Interviewer: The target is a trypsin-like serine protease from Coriobacteriia, with this sequence: MYEPSKHIATYHIAGFQHWDGALILDQLKPGTPLTLAIEPDNPYDPEAVALFFDSVKLGYIPASESSLPFLMSYFGHDVFELRVLQIDSQATPWKQVRVGLYIKDKR

The starting nanobody, numbered sequentially along its chain, is: QLQLVESGGGLVQAGGSLRLSCTASGSALSLGWFRQGPGKEREFVAVIIVEGGTTYYVDSVKGRFTISRDNAKNTLYLQMNSLKSEDTAVYYCAAQTNIFIDFDYWGKGTRVTVSS

Co-folded model of the target and the binder:
Amino acid sequence: MYEPSKHIATYHIAGFQHWDGALILDQLKPGTPLTLAIEPDNPYDPEAVALFFDSVKLGYIPASESSLPFLMSYFGHDVFELRVLQIDSQATPWKQVRVGLYIKDKR
Amino acid sequence: QLQLVESGGGLVQAGGSLRLSCTASGSALSLGWFRQGPGKEREFVAVIIVEGGTTYYVDSVKGRFTISRDNAKNTLYLQMNSLKSEDTAVYYCAAQTNIFIDFDYWGKGTRVTVSS
Repeated sequence: MYEPSKHIATYHIAGFQHWDGALILDQLKPGTPLTLAIEPDNPYDPEAVALFFDSVKLGYIPASESSLPFLMSYFGHDVFELRVLQIDSQATPWKQVRVGLYIKDKR
Repeated sequence: QLQLVESGGGLVQAGGSLRLSCTASGSALSLGWFRQGPGKEREFVAVIIVEGGTTYYVDSVKGRFTISRDNAKNTLYLQMNSLKSEDTAVYYCAAQTNIFIDFDYWGKGTRVTVSS
């Protein structure tokens, strides 16, 4: 039996202006899947979770929201998915992309 | 703690120019100008990424405003040309010191009034 992903959080990609996401903004659409990677050696946040579209780094899950995705990924649990929810090319760069965090219901 | 002090605001006729300055007491990852016009919400104007010098502008000021930075003086500038009455606002300098947090330090603002 298939169970759909459960939406659990929404946020803007933190630090978007520092990476190359603006160069590929026209390739991001509502529903676009993103991948995550942890950065336990990040000098600003030991629980940092980076977000990618293909090989392009987009930024991070905000520090206030990254602990759960970090810990689950750190321990090898692939239980989350991330999707683009909204693009606003007229917003400030750090608010141009909103994403949704979802629980994969059934691994 | 980072302190930001703006200067250079004033009264100017439409079509004129002003240069805003902002001195910072410490290091930042991004520096920017925001503005709040009468009865409006604060809006993004221009941002510069300290590493690499990449700049961003809101569409309404592209081609008229230039953000720049003097590393030696730790000073941010906004050159405002071809000013319009719509540019009337209090202009705020802001800094982002942590890549994971929105702009977290703000100046007190400098008033720009554009008269016709």

Designer: Every structure and outcome here is a prediction, and none comes from measurement.

Interviewer: What happens with histidine in place of Phe100, in the binder's CDR3 loop?

Designer: The starting design has no reliably predicted position on the target, so Phe100 has no partners I can name. The mutant ranks about the same. Trading a hydrophobic ring for a smaller, polar one leaves the placement uncertain, and the start remains the current lead.

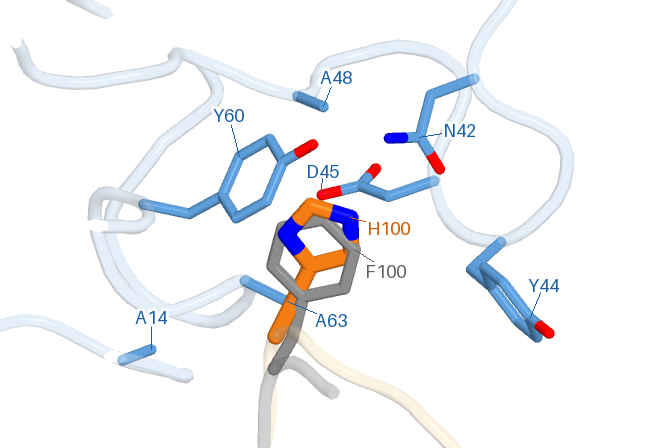
Histidine (orange) in place of the binder's Phe100 (gray), with target residues in blue, including Tyr44, Asp45 and Tyr60. Here and below, any dashes link polar atoms that lie close in one sampled model; only those that persist from model to model count as bonds in the text.

Interviewer: And tyrosine in place of Asp102, in the same loop?

Designer: What Asp102 touches is also unknown at this stage. The change is computed to be unfavorable. It replaces a small acid with a large aromatic group, but without a dependable model of the complex I can't say whether charge or size matters.

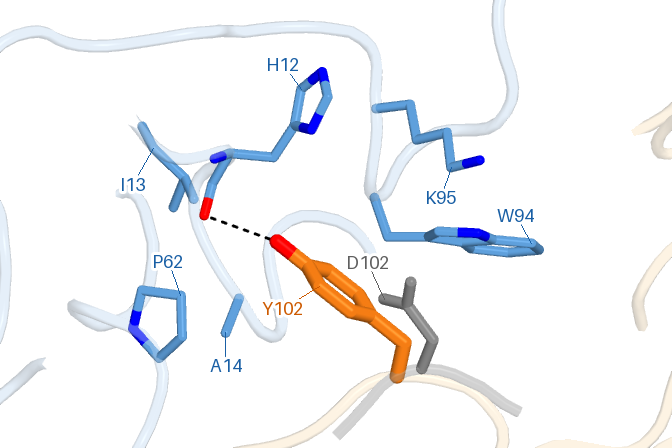
Tyrosine in place of the binder's Asp102, with target residues including Pro62, Trp94 and Lys95.

Interviewer: What about valine in place of Tyr56?

Designer: That removes an aromatic ring at the edge of the binder's CDR2, whose partners are likewise undefined. The mutant ranks worse than the current lead and has no clear placement. Short, branched valine may offer too little surface to stand in for the ring.

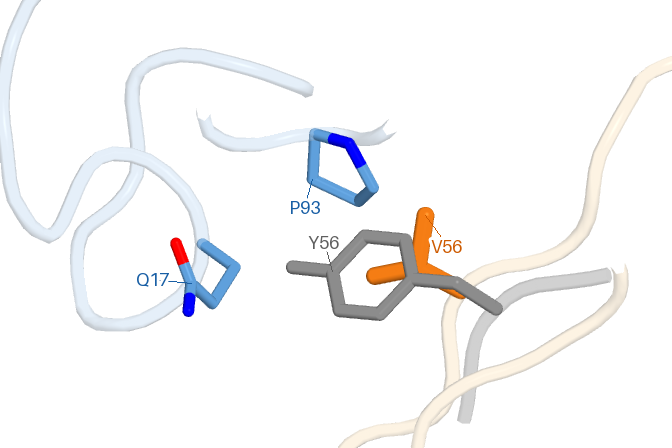
Valine in place of the binder's Tyr56, with the target's Gln17 and Pro93.

Interviewer: Over in CDR1, how does asparagine in place of Ser30 fare?

Designer: I can assign no contacts to the serine. Asparagine is expected to reduce affinity. Both side chains are polar and can form hydrogen bonds, and the complex is too uncertain to explain the difference.

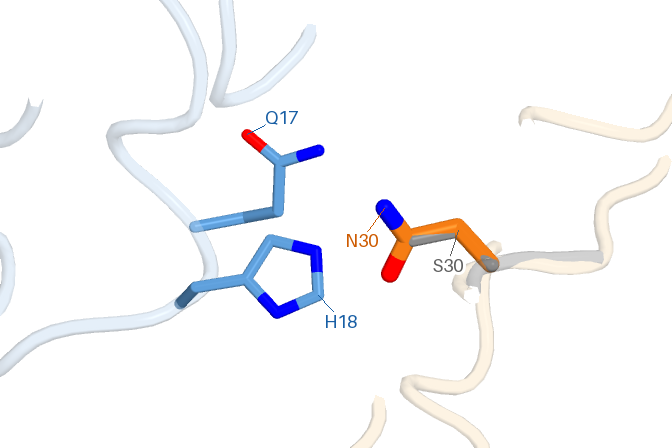
Asparagine in place of the binder's Ser30, with the target's Gln17 and His18.

Interviewer: Suppose the binder has arginine in place of Ser30 together with leucine in place of Tyr56.

Designer: Neither original residue has established partners. With this pair the modelled interaction gets weaker, and the binder still finds no convincing position. A long cation arrives as an aromatic ring leaves, so I can't divide the blame.

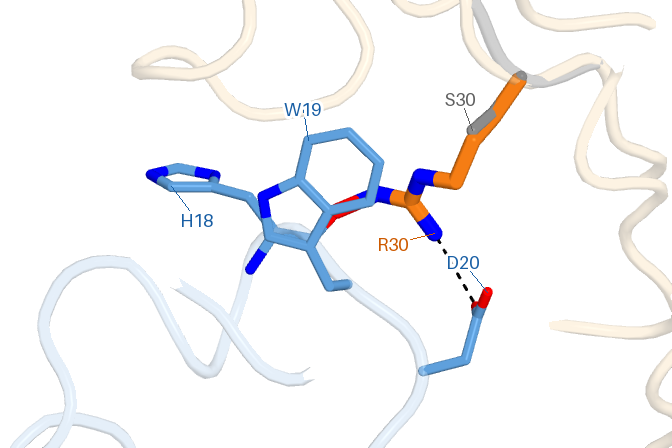
Arginine in place of the binder's Ser30, with the old binder laid onto the new pose beside the target's His18, Trp19 and Asp20.

Interviewer: And isoleucine in place of Ser30, with lysine in place of Asp102?

Designer: Again there are no trustworthy contacts to start from. This mutant ranks worse, so the start stays the current lead. One change adds hydrophobic bulk and the other reverses a charge, but no clear structure emerges to explain the result.

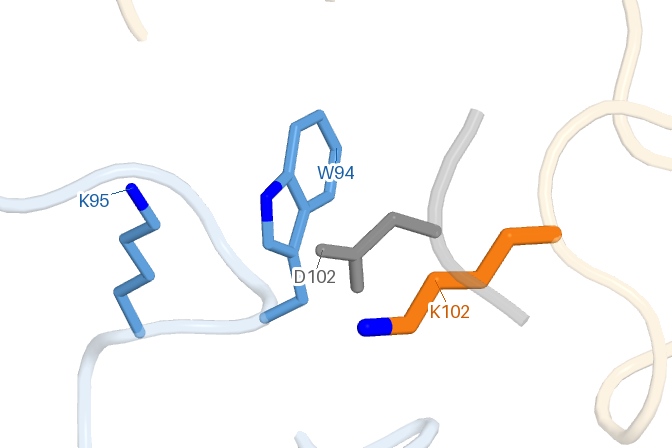
Lysine in place of the binder's Asp102, with the target's Trp94 and Lys95.

Interviewer: What comes of arginine in place of Gly52 and tyrosine in place of Ile99?

Designer: These sit in the binder's CDR2 and CDR3 respectively, with no defined partners so far. The pair is computed to be favorable, and the mutant becomes the current lead.

The binder now has a credible position. Its Arg52 lies against the target's Trp19 and forms a salt bridge with Asp20. Its Tyr99 nestles among the target's His18, Trp19, Tyr44 and Tyr60, with a hydrogen bond from its backbone to that of Gly15. A charge pair beside a covered aromatic patch could plausibly anchor the binder, though this mutant doesn't separate the two changes.

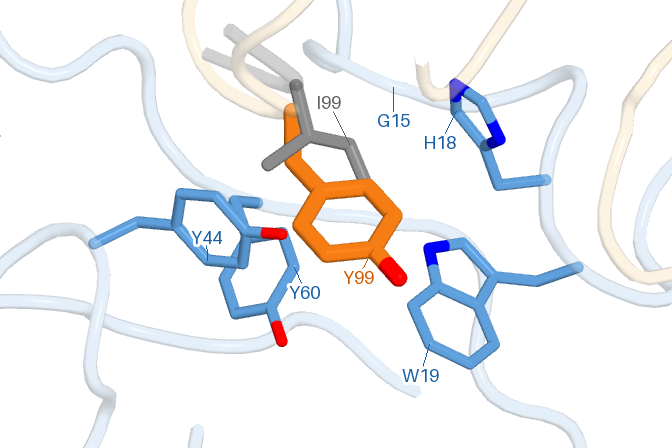
Tyrosine in place of the binder's Ile99, with the target's Gly15, His18, Trp19, Tyr44 and Tyr60.

Interviewer: From there, what does serine in place of Tyr99 do?

Designer: It takes away the ring that sits in the target's aromatic cluster. The modelled interaction gets much weaker, and the binder can no longer be placed with confidence. Serine is probably too small and polar to cover those rings, so Tyr99 stays.

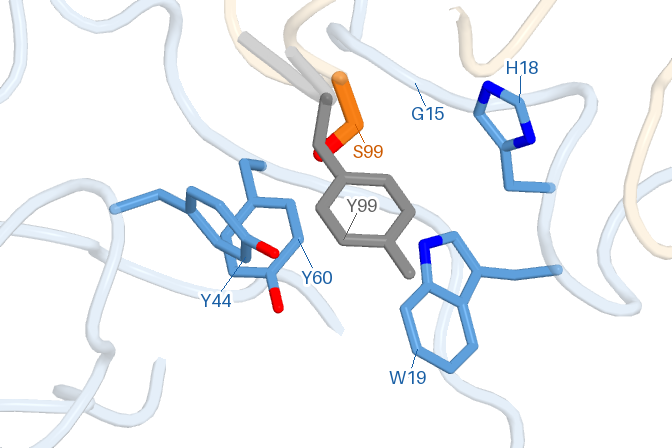
Serine in place of the binder's Tyr99, with the target's Gly15, His18, Trp19, Tyr44 and Tyr60.

Interviewer: How about glutamate in place of Asp102?

Designer: In the current lead, Asp102 only grazes Trp94, in a loop of the target. Glutamate is expected to enhance affinity, and it is carried forward. Glu102 rests against that tryptophan, and the binder's Asn98 gains contact with the target's Tyr44. Since the charge is unchanged, the likely benefit is the extra methylene, which helps the side chain reach the indole ring.

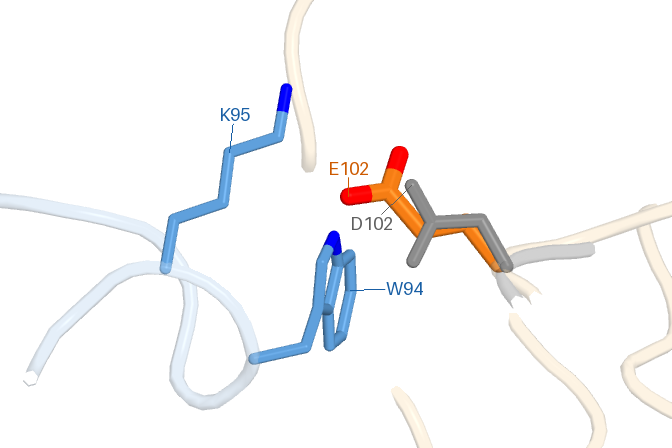
Glutamate in place of the binder's Asp102, with the target's Trp94 and Lys95.

Interviewer: Take lysine in place of Arg52, along with arginine in place of Tyr99.

Designer: Arg52 now hydrogen-bonds to the backbone of the target's His18 and pairs with Asp20, while Tyr99 occupies the aromatic cluster. The mutant ranks far worse and loses its defined placement. Lysine keeps the charge but lacks arginine's broad hydrogen-bonding group, and arginine at 99 would bring a charge into largely hydrophobic surroundings. Either or both could be responsible.

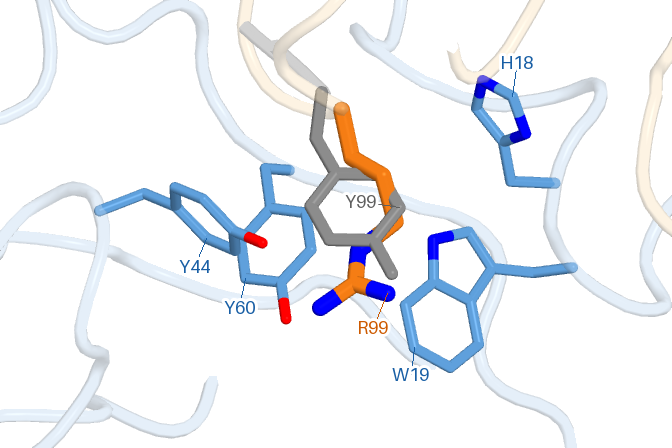
Arginine in place of the binder's Tyr99, with the target's His18, Trp19, Tyr44 and Tyr60.

Interviewer: What about leucine in place of Thr97?

Designer: This CDR3 threonine just brushes the target's Tyr44. Predicted affinity is essentially unchanged, and the current lead keeps threonine. Leucine makes the same marginal contact, which suggests that its added hydrophobic surface finds little to cover.

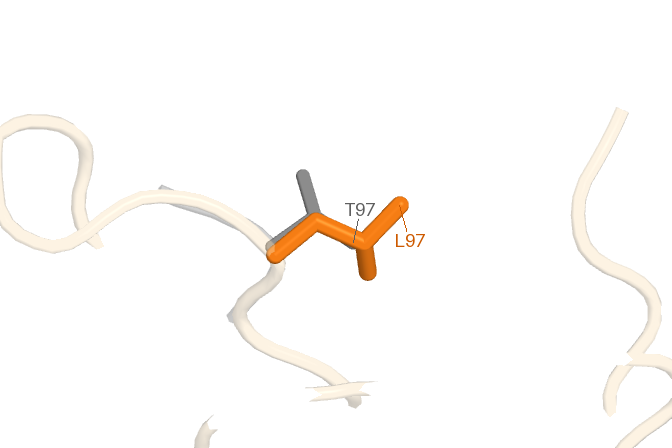
Leucine in place of the binder's Thr97, with no target residue close enough to be drawn.

Interviewer: And isoleucine in place of Tyr99, restoring the starting residue?

Designer: Tyrosine contacts the target's His18, Trp19, Tyr44 and Tyr60, and has the backbone bond to Gly15. With isoleucine the modelled interaction gets stronger, making this the current lead.

Ile99 meets the same rings, although the Gly15 bond disappears and the binder's Phe100 loses contact with the target's Asn42. Those contacts don't explain the gain; perhaps a compact, branched side chain fits more comfortably. The result also suggests that Arg52 was the useful half of the earlier pair with Tyr99.

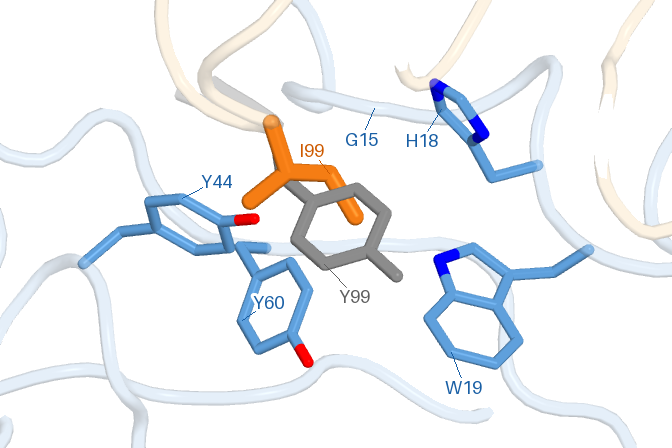
Isoleucine in place of the binder's Tyr99, with the target's Gly15, His18, Trp19, Tyr44 and Tyr60.

Interviewer: What happens with arginine in place of Gln96?

Designer: Gln96, near the start of the binder's CDR3, hydrogen-bonds to Gln17 and His18 in a helical part of the target. The change is computed to be strongly unfavorable, and no reliable arrangement remains. Glutamine's amide both donates and accepts hydrogen bonds, whereas the longer, charged arginine side chain only donates, so it probably can't serve the same partners.

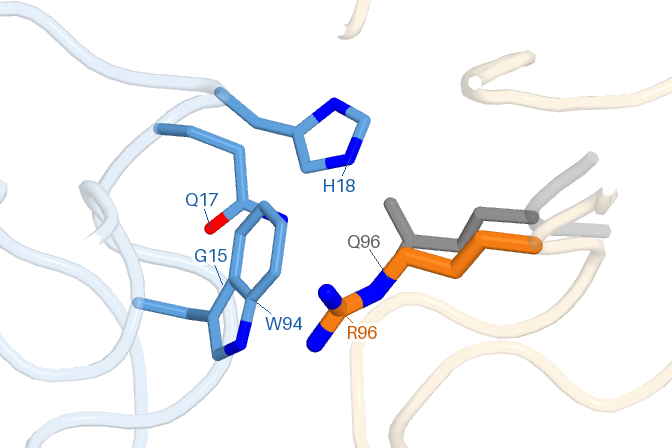
Arginine in place of the binder's Gln96, with the target's Gly15, Gln17, His18 and Trp94.

Interviewer: And tyrosine in place of Gln96?

Designer: The same bonds to the target's Gln17 and His18 are involved. Tyrosine is expected to reduce affinity greatly, and the placement again becomes uncertain. Because a neutral replacement also fares badly, charge alone is an unlikely explanation. The site seems to need glutamine's size and bonding geometry, and Gln96 stays.

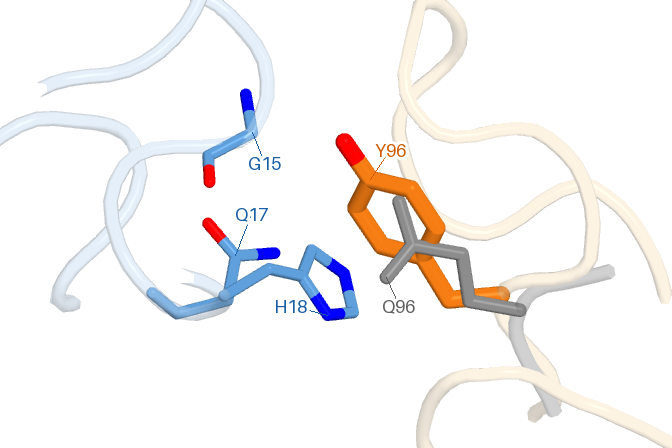
Tyrosine in place of the binder's Gln96, with the target's Gly15, Gln17 and His18.

Interviewer: Consider leucine in place of Phe100, with aspartate in place of Glu102.

Designer: Phe100 lies against the target's Tyr44, Asp45, Tyr60 and Ala63, and Glu102 against Trp94. The mutant ranks about level with the current lead and isn't adopted.

Leu100 trades Tyr44 for the target's Ala48 and adds a backbone-to-backbone hydrogen bond with Ala63, while Asp102 does reach Trp94 here. The binder also gains hydrogen bonds from Ser30 to the target's His18 and from Arg52 to the backbone of Trp19, and its Val47 meets Trp94. However, its Phe44 leaves the target's Pro93, and its Tyr56 lets go of Gln17. The gains and losses appear to cancel.

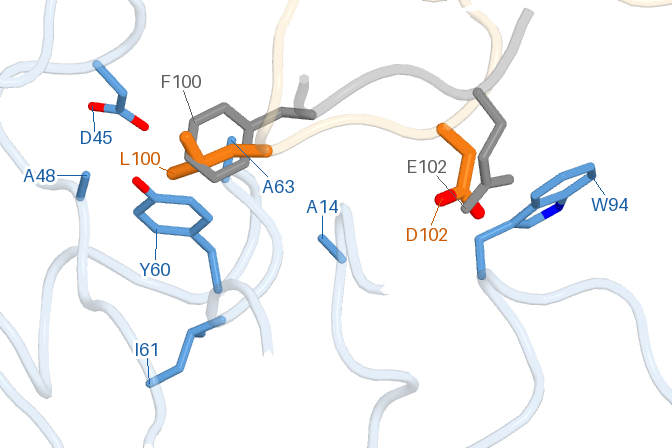
Leucine in place of the binder's Phe100 and aspartate in place of its Glu102, with target residues including Asp45, Ala48, Tyr60, Ala63 and Trp94.

Interviewer: What if aspartate in place of Glu102 comes with proline in place of Ile99?

Designer: Ile99 sits among the target's His18, Trp19, Tyr44 and Tyr60, and Glu102 leans on Trp94. This combination ranks far worse.

Pro99 makes the backbone bond to Gly15 but keeps only Tyr44 from the cluster, and Asp102 hardly reaches Trp94. The binder's Phe44 and Tyr56 again lose the target's Pro93 and Gln17, though its Val47 gains Trp94 and its Phe100 gains Asn42. I suspect that proline leaves the cluster poorly covered and constrains the loop, but aspartate may contribute too.

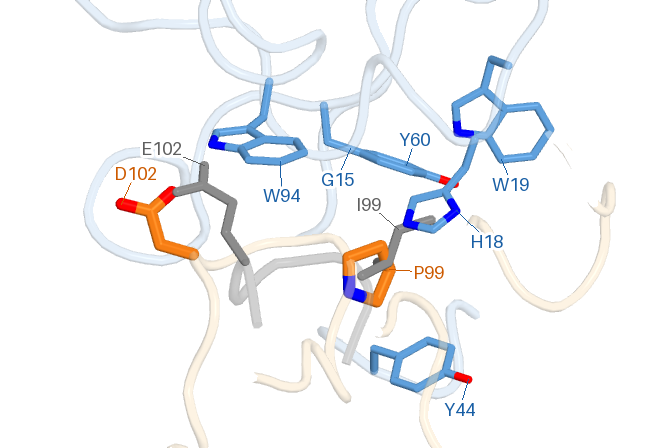
Proline in place of the binder's Ile99 and aspartate in place of its Glu102, with the target's Gly15, His18, Trp19, Tyr44, Tyr60 and Trp94.

Interviewer: How does phenylalanine in place of Glu102 fare?

Designer: Glutamate's partner is the target's Trp94. The change is computed to be unfavorable. Phe102 still contacts the tryptophan, but the binder's Phe44 comes away from the neighboring Pro93. A bulky, rigid ring may disturb how this target loop sits against the nanobody's framework.

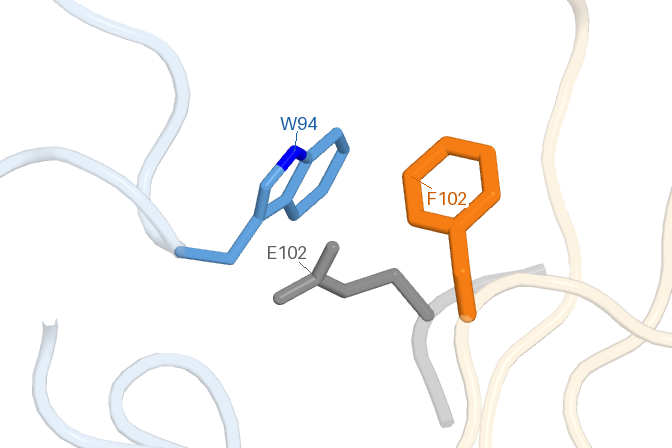
Phenylalanine in place of the binder's Glu102, with the target's Trp94.

Interviewer: And isoleucine in place of Glu102?

Designer: Starting from that same contact with the target's Trp94, the modelled interaction holds about steady, so glutamate stays. Ile102 also rests on the indole. That suggests the negative charge is dispensable, and that a medium-sized side chain with enough carbon surface will do.

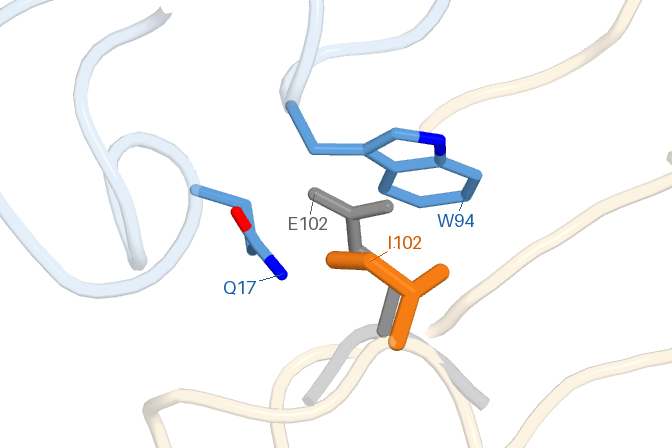
Isoleucine in place of the binder's Glu102, with the target's Gln17 and Trp94.

Interviewer: Which design comes out best overall?

Designer: The one with arginine in place of Gly52 and glutamate in place of Asp102, with isoleucine at 99 as it began. It ranks far better than the start, and its predicted interface is moderately confident.

Its sequence is: QLQLVESGGGLVQAGGSLRLSCTASGSALSLGWFRQGPGKEREFVAVIIVERGTTYYVDSVKGRFTISRDNAKNTLYLQMNSLKSEDTAVYYCAAQTNIFIEFDYWGKGTRVTVSS

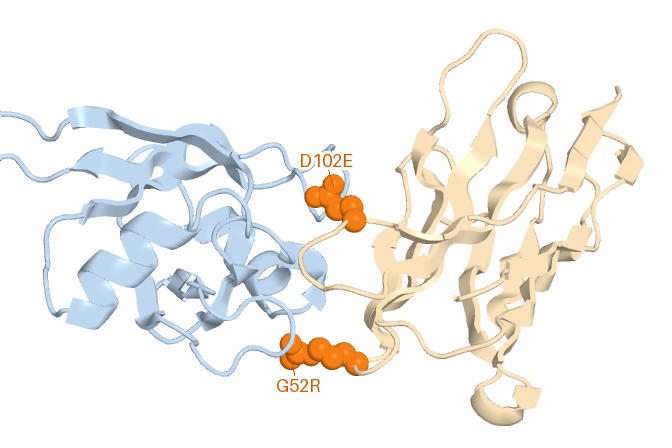
The whole final complex, with the target in pale blue, the binder in pale orange, and the binder's changed side chains, Arg52 and Glu102, as orange spheres.

Interviewer: So what does this target want from a binder?

Designer: The predictions favor hydrophobic cover for its aromatic residues, with well-matched polar groups alongside. At binder position 99, isoleucine suits the cluster of His18, Trp19, Tyr44 and Tyr60 best among the residues compared, followed by tyrosine. The binder's Asn98 and Phe100 extend that cover, and leucine at 100 is tolerated, at least alongside Asp102.

On the polar side, they favor glutamine at 96 for the target's Gln17 and His18, and arginine at 52 for Asp20 and the His18 backbone, although that arginine is never assessed as a single change. The binder's Ile49 and Tyr56 add contact around Gln17. The target's Trp94 is surrounded by the binder's Phe34, Phe44 and Phe103, together with position 102, where medium-sized glutamate or isoleucine does well.

The predictions argue against bulky replacements at 96, serine at 99, aromatic rings at 102, valine at 56 and asparagine at 30. Arginine and proline at 99 also look risky, though each appears only alongside another change.